The starting design was an 89-residue minibinder directed at an MBL fold metallo-hydrolase from Streptomyces. It sat with its third helix and the face of its β-sheet against a largely helical surface of the target.

Starting design: MKIKVTFEDVDESDEDEEKLKEEYKYQKRLERLIEFFYNWFKSQPVKIFKDPKDENIIVLAKKLNEKILVYILLDAKTFDILDAGVVEQ

Target: MVSGLRSLGADPSTIKYVVVTHGHGDHFGGAQYLADRYGARVMMAPADWDLLASTSPANAPTRDLDITDGQKLTLGGTTVTLNHTPGHTPGTVSPLFPARWRGRTHTAMLWGGTNPPAATANKETYLSSALTFASRARRAGVDVELSNHGFADYGLERMEELRSAPNGRENPFVVGTSTAQRFMKIVETMLRGRIAQDQQAATTTATTMAATNAPTAACC

A model of the two together, with the target as the first chain:
Amino acid sequence: MVSGLRSLGADPSTIKYVVVTHGHGDHFGGAQYLADRYGARVMMAPADWDLLASTSPANAPTRDLDITDGQKLTLGGTTVTLNHTPGHTPGTVSPLFPARWRGRTHTAMLWGGTNPPAATANKETYLSSALTFASRARRAGVDVELSNHGFADYGLERMEELRSAPNGRENPFVVGTSTAQRFMKIVETMLRGRIAQDQQAATTTATTMAATNAPTAACC
Amino acid sequence: MKIKVTFEDVDESDEDEEKLKEEYKYQKRLERLIEFFYNWFKSQPVKIFKDPKDENIIVLAKKLNEKILVYILLDAKTFDILDAGVVEQ
């Protein structure tokens, strides 16, 4: 992380906050280093601070700042809105924030977790979060879509396109409002399908168990 | 506008899908997003075809198993979402 920042000419000592979107190792890596080395404040939702306490992963950041749903974080002239979007983890956070490209201000979203959880109840929580976030993103006019898993939304490939043609007309991350909503609708629809799949499997298991427990002796 | 996508529509889509992928191969952002959801769910591929009854509608469909199908309908010119749903049989 620090090497990447210096390669772009950014000074890591200016980082004031590290927003951790969820409490899995690939997402909090380096947060404690930035806090220790540069005084950055680490932010995570309480439910994922609790997740870290219960799982004790290597290199977990020390609990610092809590995130609450809809919390605004303002630095200079820029305001980030932090949305609690539980599903992937109990404390998944999905930010909305301004982004500038060639003198224009865009509104970006970052969906904070992609893999659905295993439990059906947690998939239902994820679905509720996706619906709420899609609505907030629409109202905010989101036209830039990001994911915290670069391979999951082709973010690495989009970065290479931008790097190799920096003076091109199009920024591959500026997808437009319809495409940003399309992303959220695909998330919703796939999750509804998975919930239906879970419900079908539960019905089959219940039918099999009822048949197995049928009385073995009946008279007339 | 509710167009019912069927399992037969998905099963019969193969030749149309290949021609449609060639037609829209330069819509890289859409194709990348579809592949994202294939990788995320790690099951049957997302199929893409024109609706048999309305060539102005593109169907994205995925059979999650033999009884559960998910779909999204897109306007063929704008790629706006027209409808989405789950089909159980």

All structures and outcomes here came from computational prediction rather than measurement, and real binding may differ.

On the binder's third helix, Phe37 and Phe41 met the target's Met190, with Phe41 also reaching Arg194, and Trp40 lay against the target's Pro116 and Tyr126. Binder Phe36 touched target Ala152, while Arg32 and Glu35 leaned on target Tyr154, and Arg32 formed a salt bridge with Glu161. The binder's sheet covered the target helix bearing Ile186, Met190, Gly193 and Ala196, using Leu64, Ile68, Val70, Ile72 and Val86. Each trial edited the best design so far, called the parent. Throughout, residues numbered above 100 belong to the target.

Trial 1, L33I+E35S+W40F+K62L, was strongly disfavored by the calculation. In the parent, Glu35 had rested against target Tyr154 and Trp40 against Pro116 and Tyr126, whereas Leu33 only grazed the target and Lys62 had no lasting contact. The variant could not be placed reliably on the target, so there were no new contacts to compare and no single edit could be blamed.

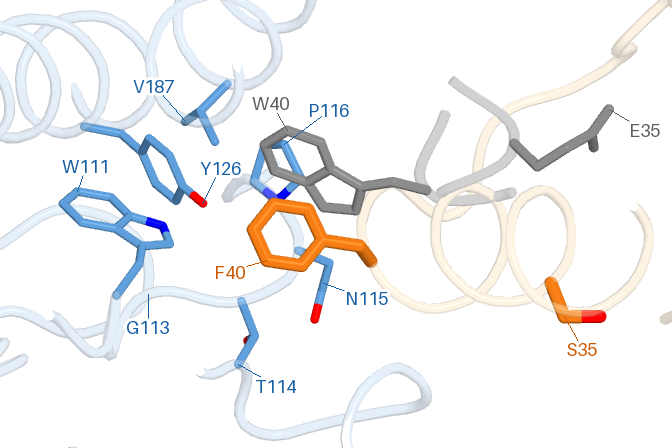
W40F and E35S, with old side chains in gray, new ones in orange, and target residues including Asn115, Pro116 and Tyr126 in blue. These views use one predicted model apiece and draw its polar contacts as dashes; the discussion ignores those that don't recur across predictions.

In trial 2, K4E+A84S raised computed binding. Ala84, on the binder's fourth strand, had only brushed target Lys185 and Thr189. Ser84 sat against Thr189 and hydrogen-bonded to it, and also made a backbone hydrogen bond to Lys185, which gained a salt bridge with binder Asp83. Some contacts were lost, including that of Trp40 with Tyr126. A small hydroxyl suits a closely facing threonine, and position 4 stayed out of the interface, so A84S was the likelier contributor, although it was not tested alone. Both edits were carried forward.

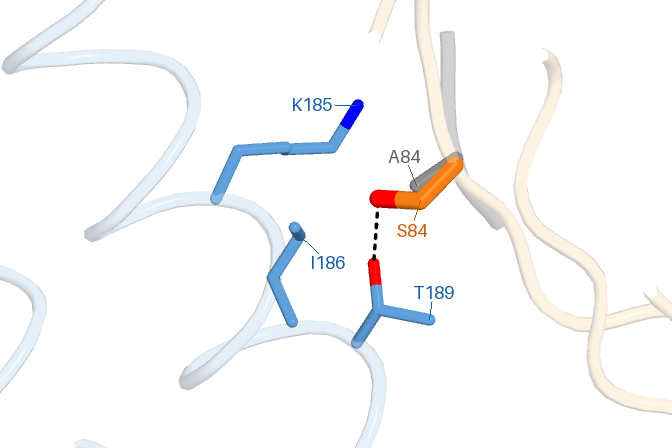
A84S beside target Lys185, Ile186 and Thr189, with the old binder overlaid on the new pose.

Computed binding fell sharply with L33W+F36M+L82D+S84K in trial 3, and no dependable complex emerged. The parent's Leu33 had touched target Tyr154, Phe36 had nestled among Phe151, Ala152, Ile186 and Met190, and Leu82 had lightly met Arg182. Added bulk at 33, loss of the ring at 36, or a long, positive lysine replacing the serine next to target Lys185 could each have contributed. The parent was retained.

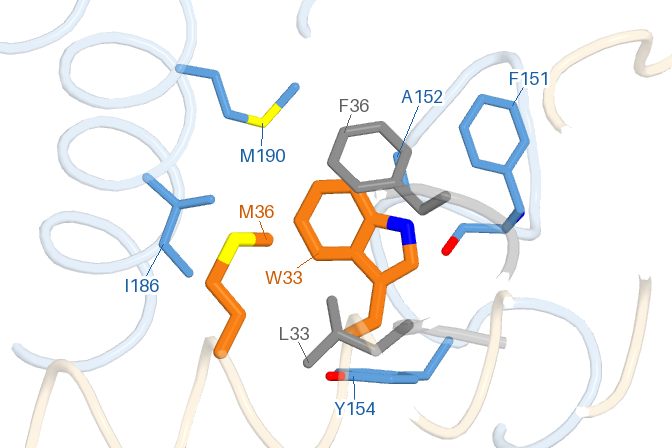
L33W and F36M with target Phe151, Ala152, Tyr154, Ile186 and Met190.

Trial 4 tested W40F alone, and it was computed to be highly unfavorable. Trp40 had contacted target Pro116, Met190 and Leu191, hydrogen-bonded to the backbone of Met190, and made a backbone hydrogen bond to Arg194. Phenylalanine is smaller and lacks the indole NH donor, and this parent may have depended on those features. The variant had no trustworthy placement in which to check that idea, and it was dropped.

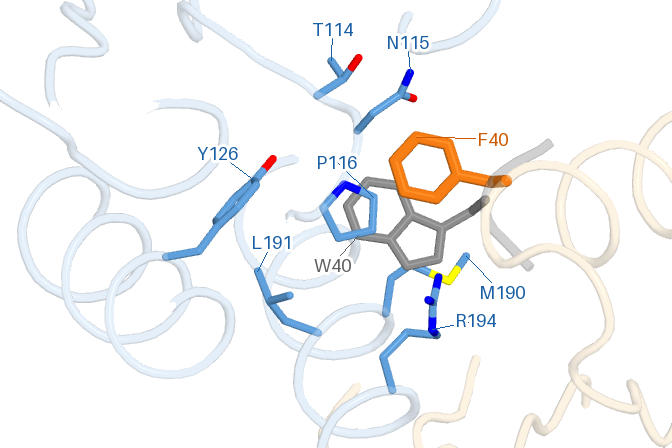
W40F overlaid on the earlier design's pose, among target Pro116, Tyr126, Met190, Leu191 and Arg194.

E35R, the only edit in trial 5, was expected to hurt considerably. Glu35 had no persistent contact in this parent, whereas Arg35 reached target Tyr154 and the binder shifted. Binder Arg29 lost its contact with Tyr154 and its salt bridge with Glu161, ending up near the like-charged Arg182. Arg32 exchanged Glu157 for Glu161, and Lys25 paired with Glu170. The rearrangement apparently cost more than the new contacts returned, and the parent stood.

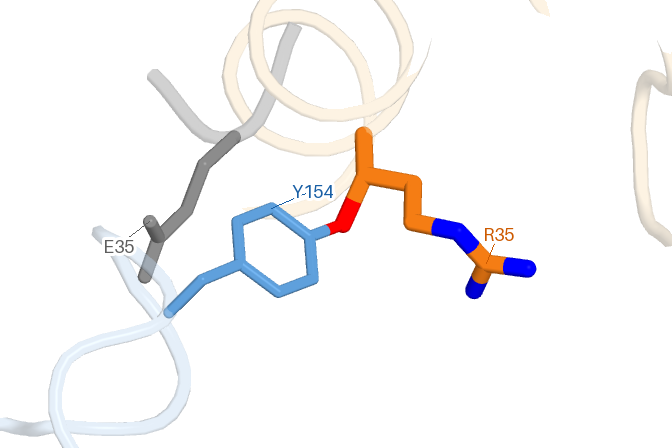
E35R and target Tyr154, with the old binder overlaid on the new pose.

Trial 6 combined L20Y+W40F+L64V+I68V and was favored by the calculation. Phe40 gave up the hydrogen bond to target Met190 but still touched Pro116, Met190 and Leu191 and kept the backbone bond to Arg194. Val64 stayed against Gly193 and Gln197, though without the backbone bond Leu64 had made to Gln197, and Val68 stayed against Ala196. Binder Phe41 gained contact with Gly193, while position 20 remained outside the interface.

W40F alone had been heavily penalized in this same parent, so its effect depended on the accompanying edits. The shorter valines may have let the sheet settle in a way that suited the smaller ring, but the contacts did not establish this. All four edits entered the parent.

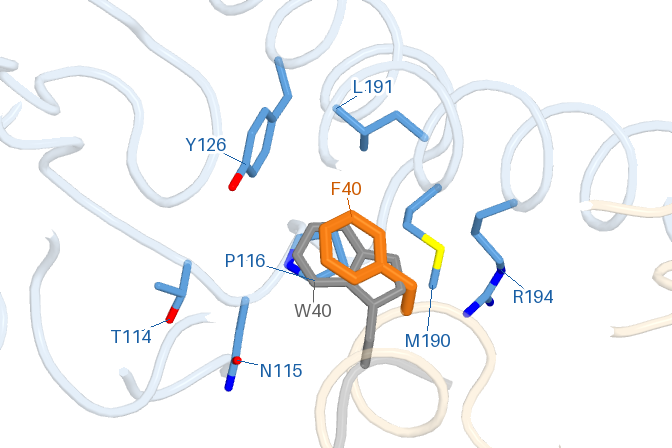
W40F with target Thr114, Pro116, Tyr126, Met190, Leu191 and Arg194.

With E31Q+N39I in trial 7, computed binding went up. Glu31 had made no regular contact, but Gln31 lay against target Tyr154 and made a backbone hydrogen bond to it. Ile39 traded the hydrogen bond between Asn39 and target Asn115 for packing against Thr114 and Asn115, suggesting that this loop accommodated a branched nonpolar side chain. The binder also moved: Arg32 switched its salt bridge from Glu157 to Glu145 and approached Asp153 and the like-charged Arg158, while Arg29 and Leu33 left Tyr154. The two edits could not be credited separately, and both were kept.

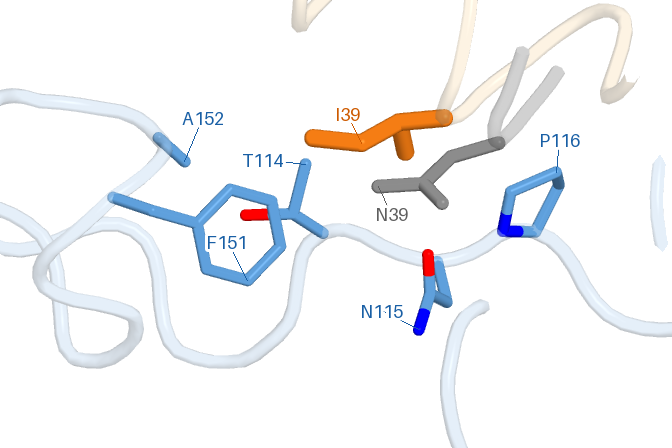
N39I with target Thr114, Asn115, Pro116, Phe151 and Ala152.

R32A, in trial 8, left computed binding about the same. Arg32 had formed the salt bridge with target Glu145, hydrogen-bonded to Ala152 and Tyr154, and touched Asp153 and Phe183. Ala32 retained only contact with Tyr154, and binder Val70 picked up Thr189. The arginine thus gave little net benefit despite its reach, perhaps because repulsion from target Arg158 and the cost of desolvating a charge offset its bonds. The parent kept Arg32.

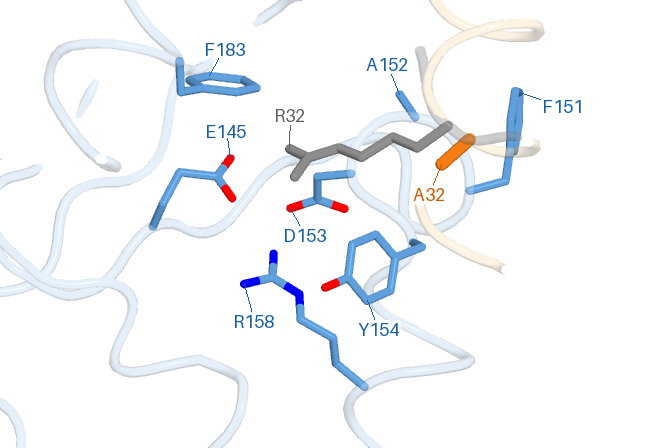
R32A with target Glu145, Ala152, Asp153, Tyr154, Arg158 and Phe183.

The calculation was essentially indifferent to F41Y in trial 9. Tyr41 preserved the ring's contacts with target Met190, Gly193 and Arg194 and added hydrogen bonds to the backbones of Met190 and Arg194. Elsewhere, binder Lys67 and Val86 gained contacts, but Ser84 lost its backbone bond to Lys185 and Arg32 left Asp153. These changes may have cancelled out, and the edit was not adopted.

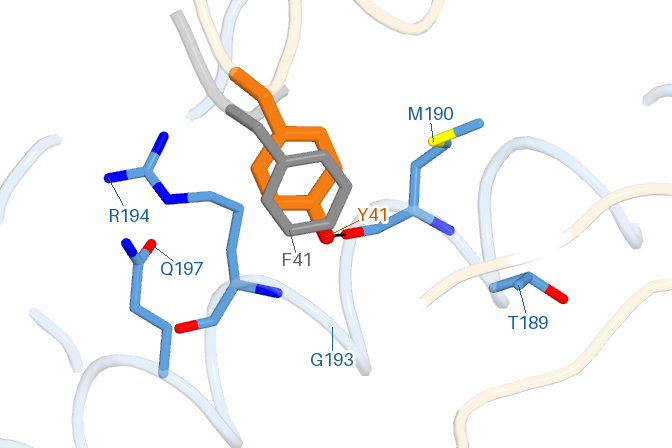
F41Y with target Thr189, Met190, Gly193, Arg194 and Gln197.

Trial 10, E35R+E88V, was computed to be unfavorable. Glu35 had skimmed target Phe151 and Tyr154, and Arg35 pressed more fully against Tyr154. Val88 just reached Ala196, where Glu88 had made no stable contact. Ser84 lost its backbone bond to Lys185 as Lys67 and Val86 gained contacts, but those changes had also occurred in trial 9 without penalty. The contacts did not clearly explain the decline, and neither edit was kept.

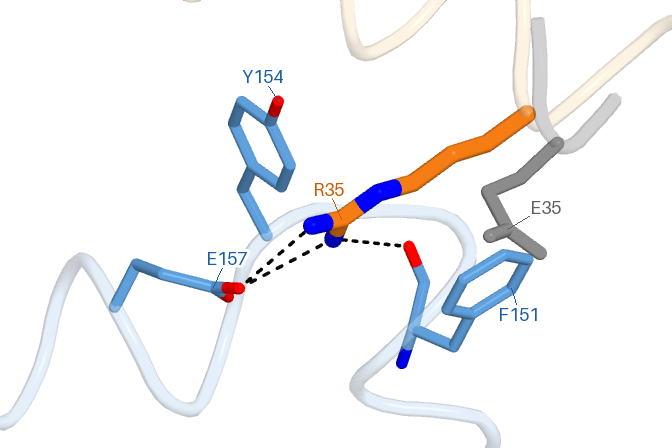
E35R with target Phe151, Tyr154 and Glu157.

In trial 11, E35R+I81V made no appreciable difference to computed binding. Here Arg35 lay against target Phe151 and Tyr154, hydrogen-bonding to the backbone of the former and to the latter. Val81 reproduced the contacts of Ile81 with Arg182 and Ile186, including the backbone bond to Arg182, so a shorter branched side chain seemed sufficient to make them. The added bonds at position 35 brought no net gain for the pair, and the parent was unchanged.

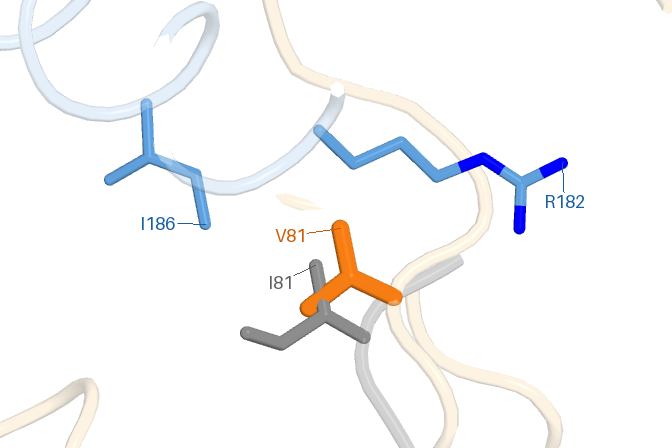
I81V with target Arg182 and Ile186.

E35R+K63V, in trial 12, was computed to be roughly neutral. Arg35 made no sustained contact this time, nor did either residue at position 63. Binder Lys67 gained target Gln200 as Asn65 lost it, and Val86 met Arg192 and Gly193. The differing contacts of Arg35 across trials suggested that it had no well-defined site on this surface. These edits were set aside.

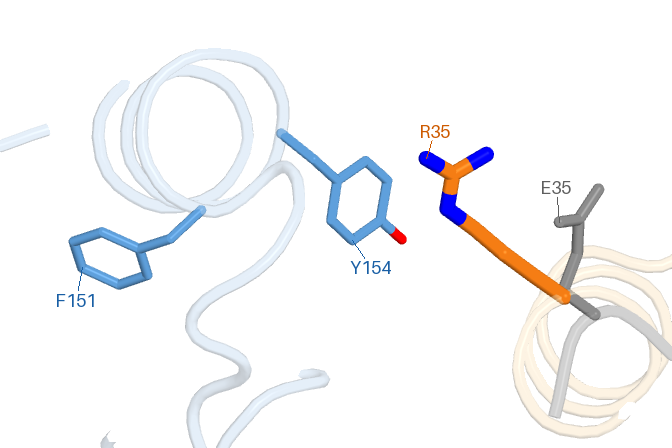
E35R with target Phe151 and Tyr154.

Trial 13 introduced L33M, which was expected to help. Like the leucine before it, Met33 made only glancing contact with target Ile186. The gains appeared on the binder's sheet, where Val70 met Thr189 and Ser84 met Ile186. The flexible, unbranched methionine may have adjusted the fit between the binder's helix and sheet, since its own target contact did not account for the result. The edit was carried forward.

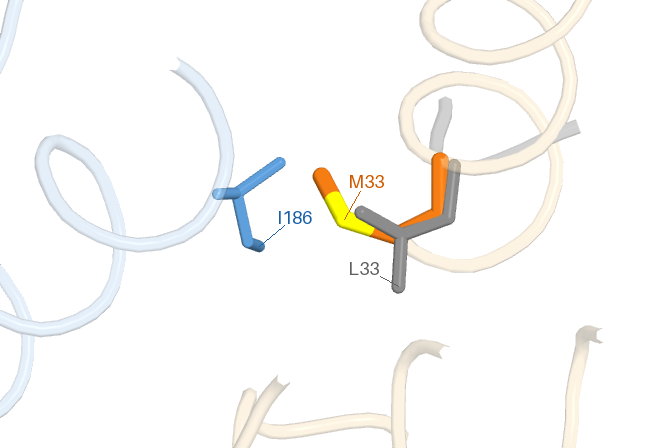
L33M with target Ile186.

F37K+F40I sent computed binding steeply down in trial 14, leaving no credible bound arrangement. In the parent, Phe37 had covered target Met190, and Phe40 had occupied the site formed by Thr114, Pro116, Tyr126, Met190 and Leu191. Placing a charge against methionine and replacing a broad ring with a smaller β-branched side chain were both plausible causes, but the trial did not separate them. Both edits were discarded.

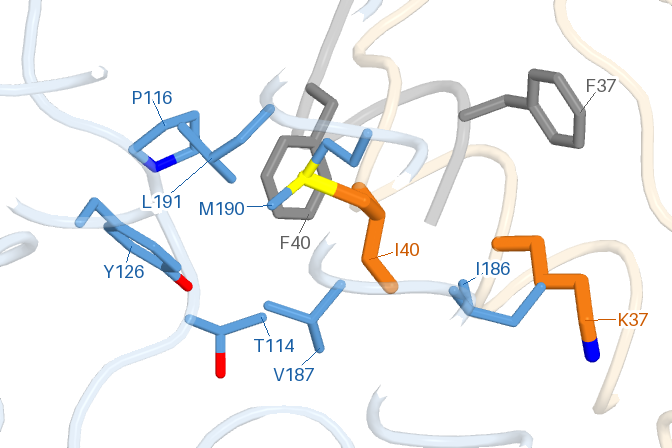
F40I and F37K with target Thr114, Pro116, Tyr126, Met190 and Leu191.

Trial 15, K28S+F40W+Q44L+S84A, was disfavored by the calculation. Ser28 hydrogen-bonded to target Glu157 but lost the contact Lys28 had made with Tyr154. Trp40 kept the contacts of Phe40 except for Thr114. Leu44 gave up the hydrogen bond from Gln44 to Gln197, and Ala84 stayed against the target without the serine's bonds to Lys185 and Thr189. Binder Arg32 also lost Glu145 and Phe36 lost Phe183, while Arg29 regained Tyr154 and Glu161. A cost from removing the serine would agree with trial 2, although any of the edits could have contributed. None was kept.

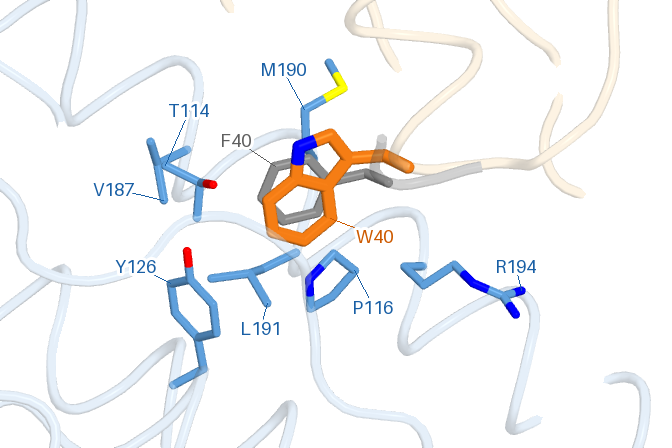
F40W with target Thr114, Pro116, Tyr126, Met190, Leu191 and Arg194.

The best design overall came from trial 13. It carried K4E+L20Y+E31Q+L33M+N39I+W40F+L64V+I68V+A84S, was strongly favored over the start by the calculation, and had a confidently predicted interface.

Final design: MKIEVTFEDVDESDEDEEKYKEEYKYQKRLQRMIEFFYIFFKSQPVKIFKDPKDENIIVLAKKVNEKVLVYILLDAKTFDILDSGVVEQ

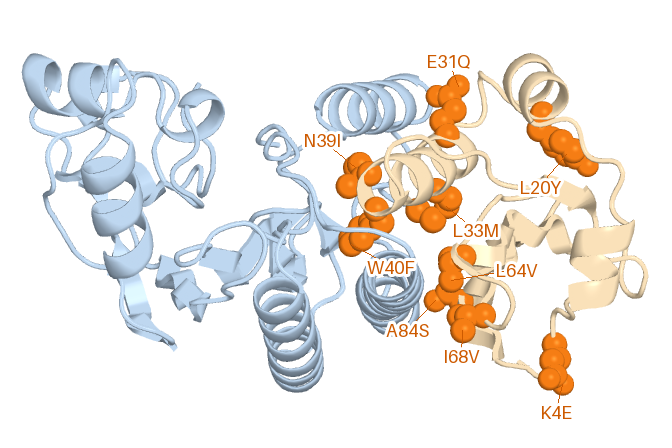
The whole final complex, with the target in pale blue, the binder in pale orange, and side chains that differ from the start as orange spheres.

The predictions favored a binder that surrounded the target's Met190 with nonpolar side chains. Aromatic rings at binder positions 36, 37, 40 and 41 formed the center of the interface, with Ile39 against the target loop at Thr114 and Asn115. The choice between phenylalanine and tryptophan at 40 depended on the rest of the sequence, and tyrosine was tolerated at 41. Methionine was preferred to leucine at 33. On the sheet side, compact aliphatic residues at 64, 68, 70, 72 and 81 followed the target helix. The favored designs also had polar contacts around this patch, with Ser84 bonded to Thr189 and Lys185, Asp83 paired with Lys185, and Gln44 bonded to Gln197.

The predictions argued against combinations that put lysine at 37 or 84, removed the ring at 36 or 40, or stripped the polar side chains from 44 and 84, although none of these changes was tested alone. They also gave little reason to pursue extra bonds from arginines near the target's Tyr154: Arg32 could be replaced by alanine with little computed effect, and designs with Arg35 were at best level with their parent.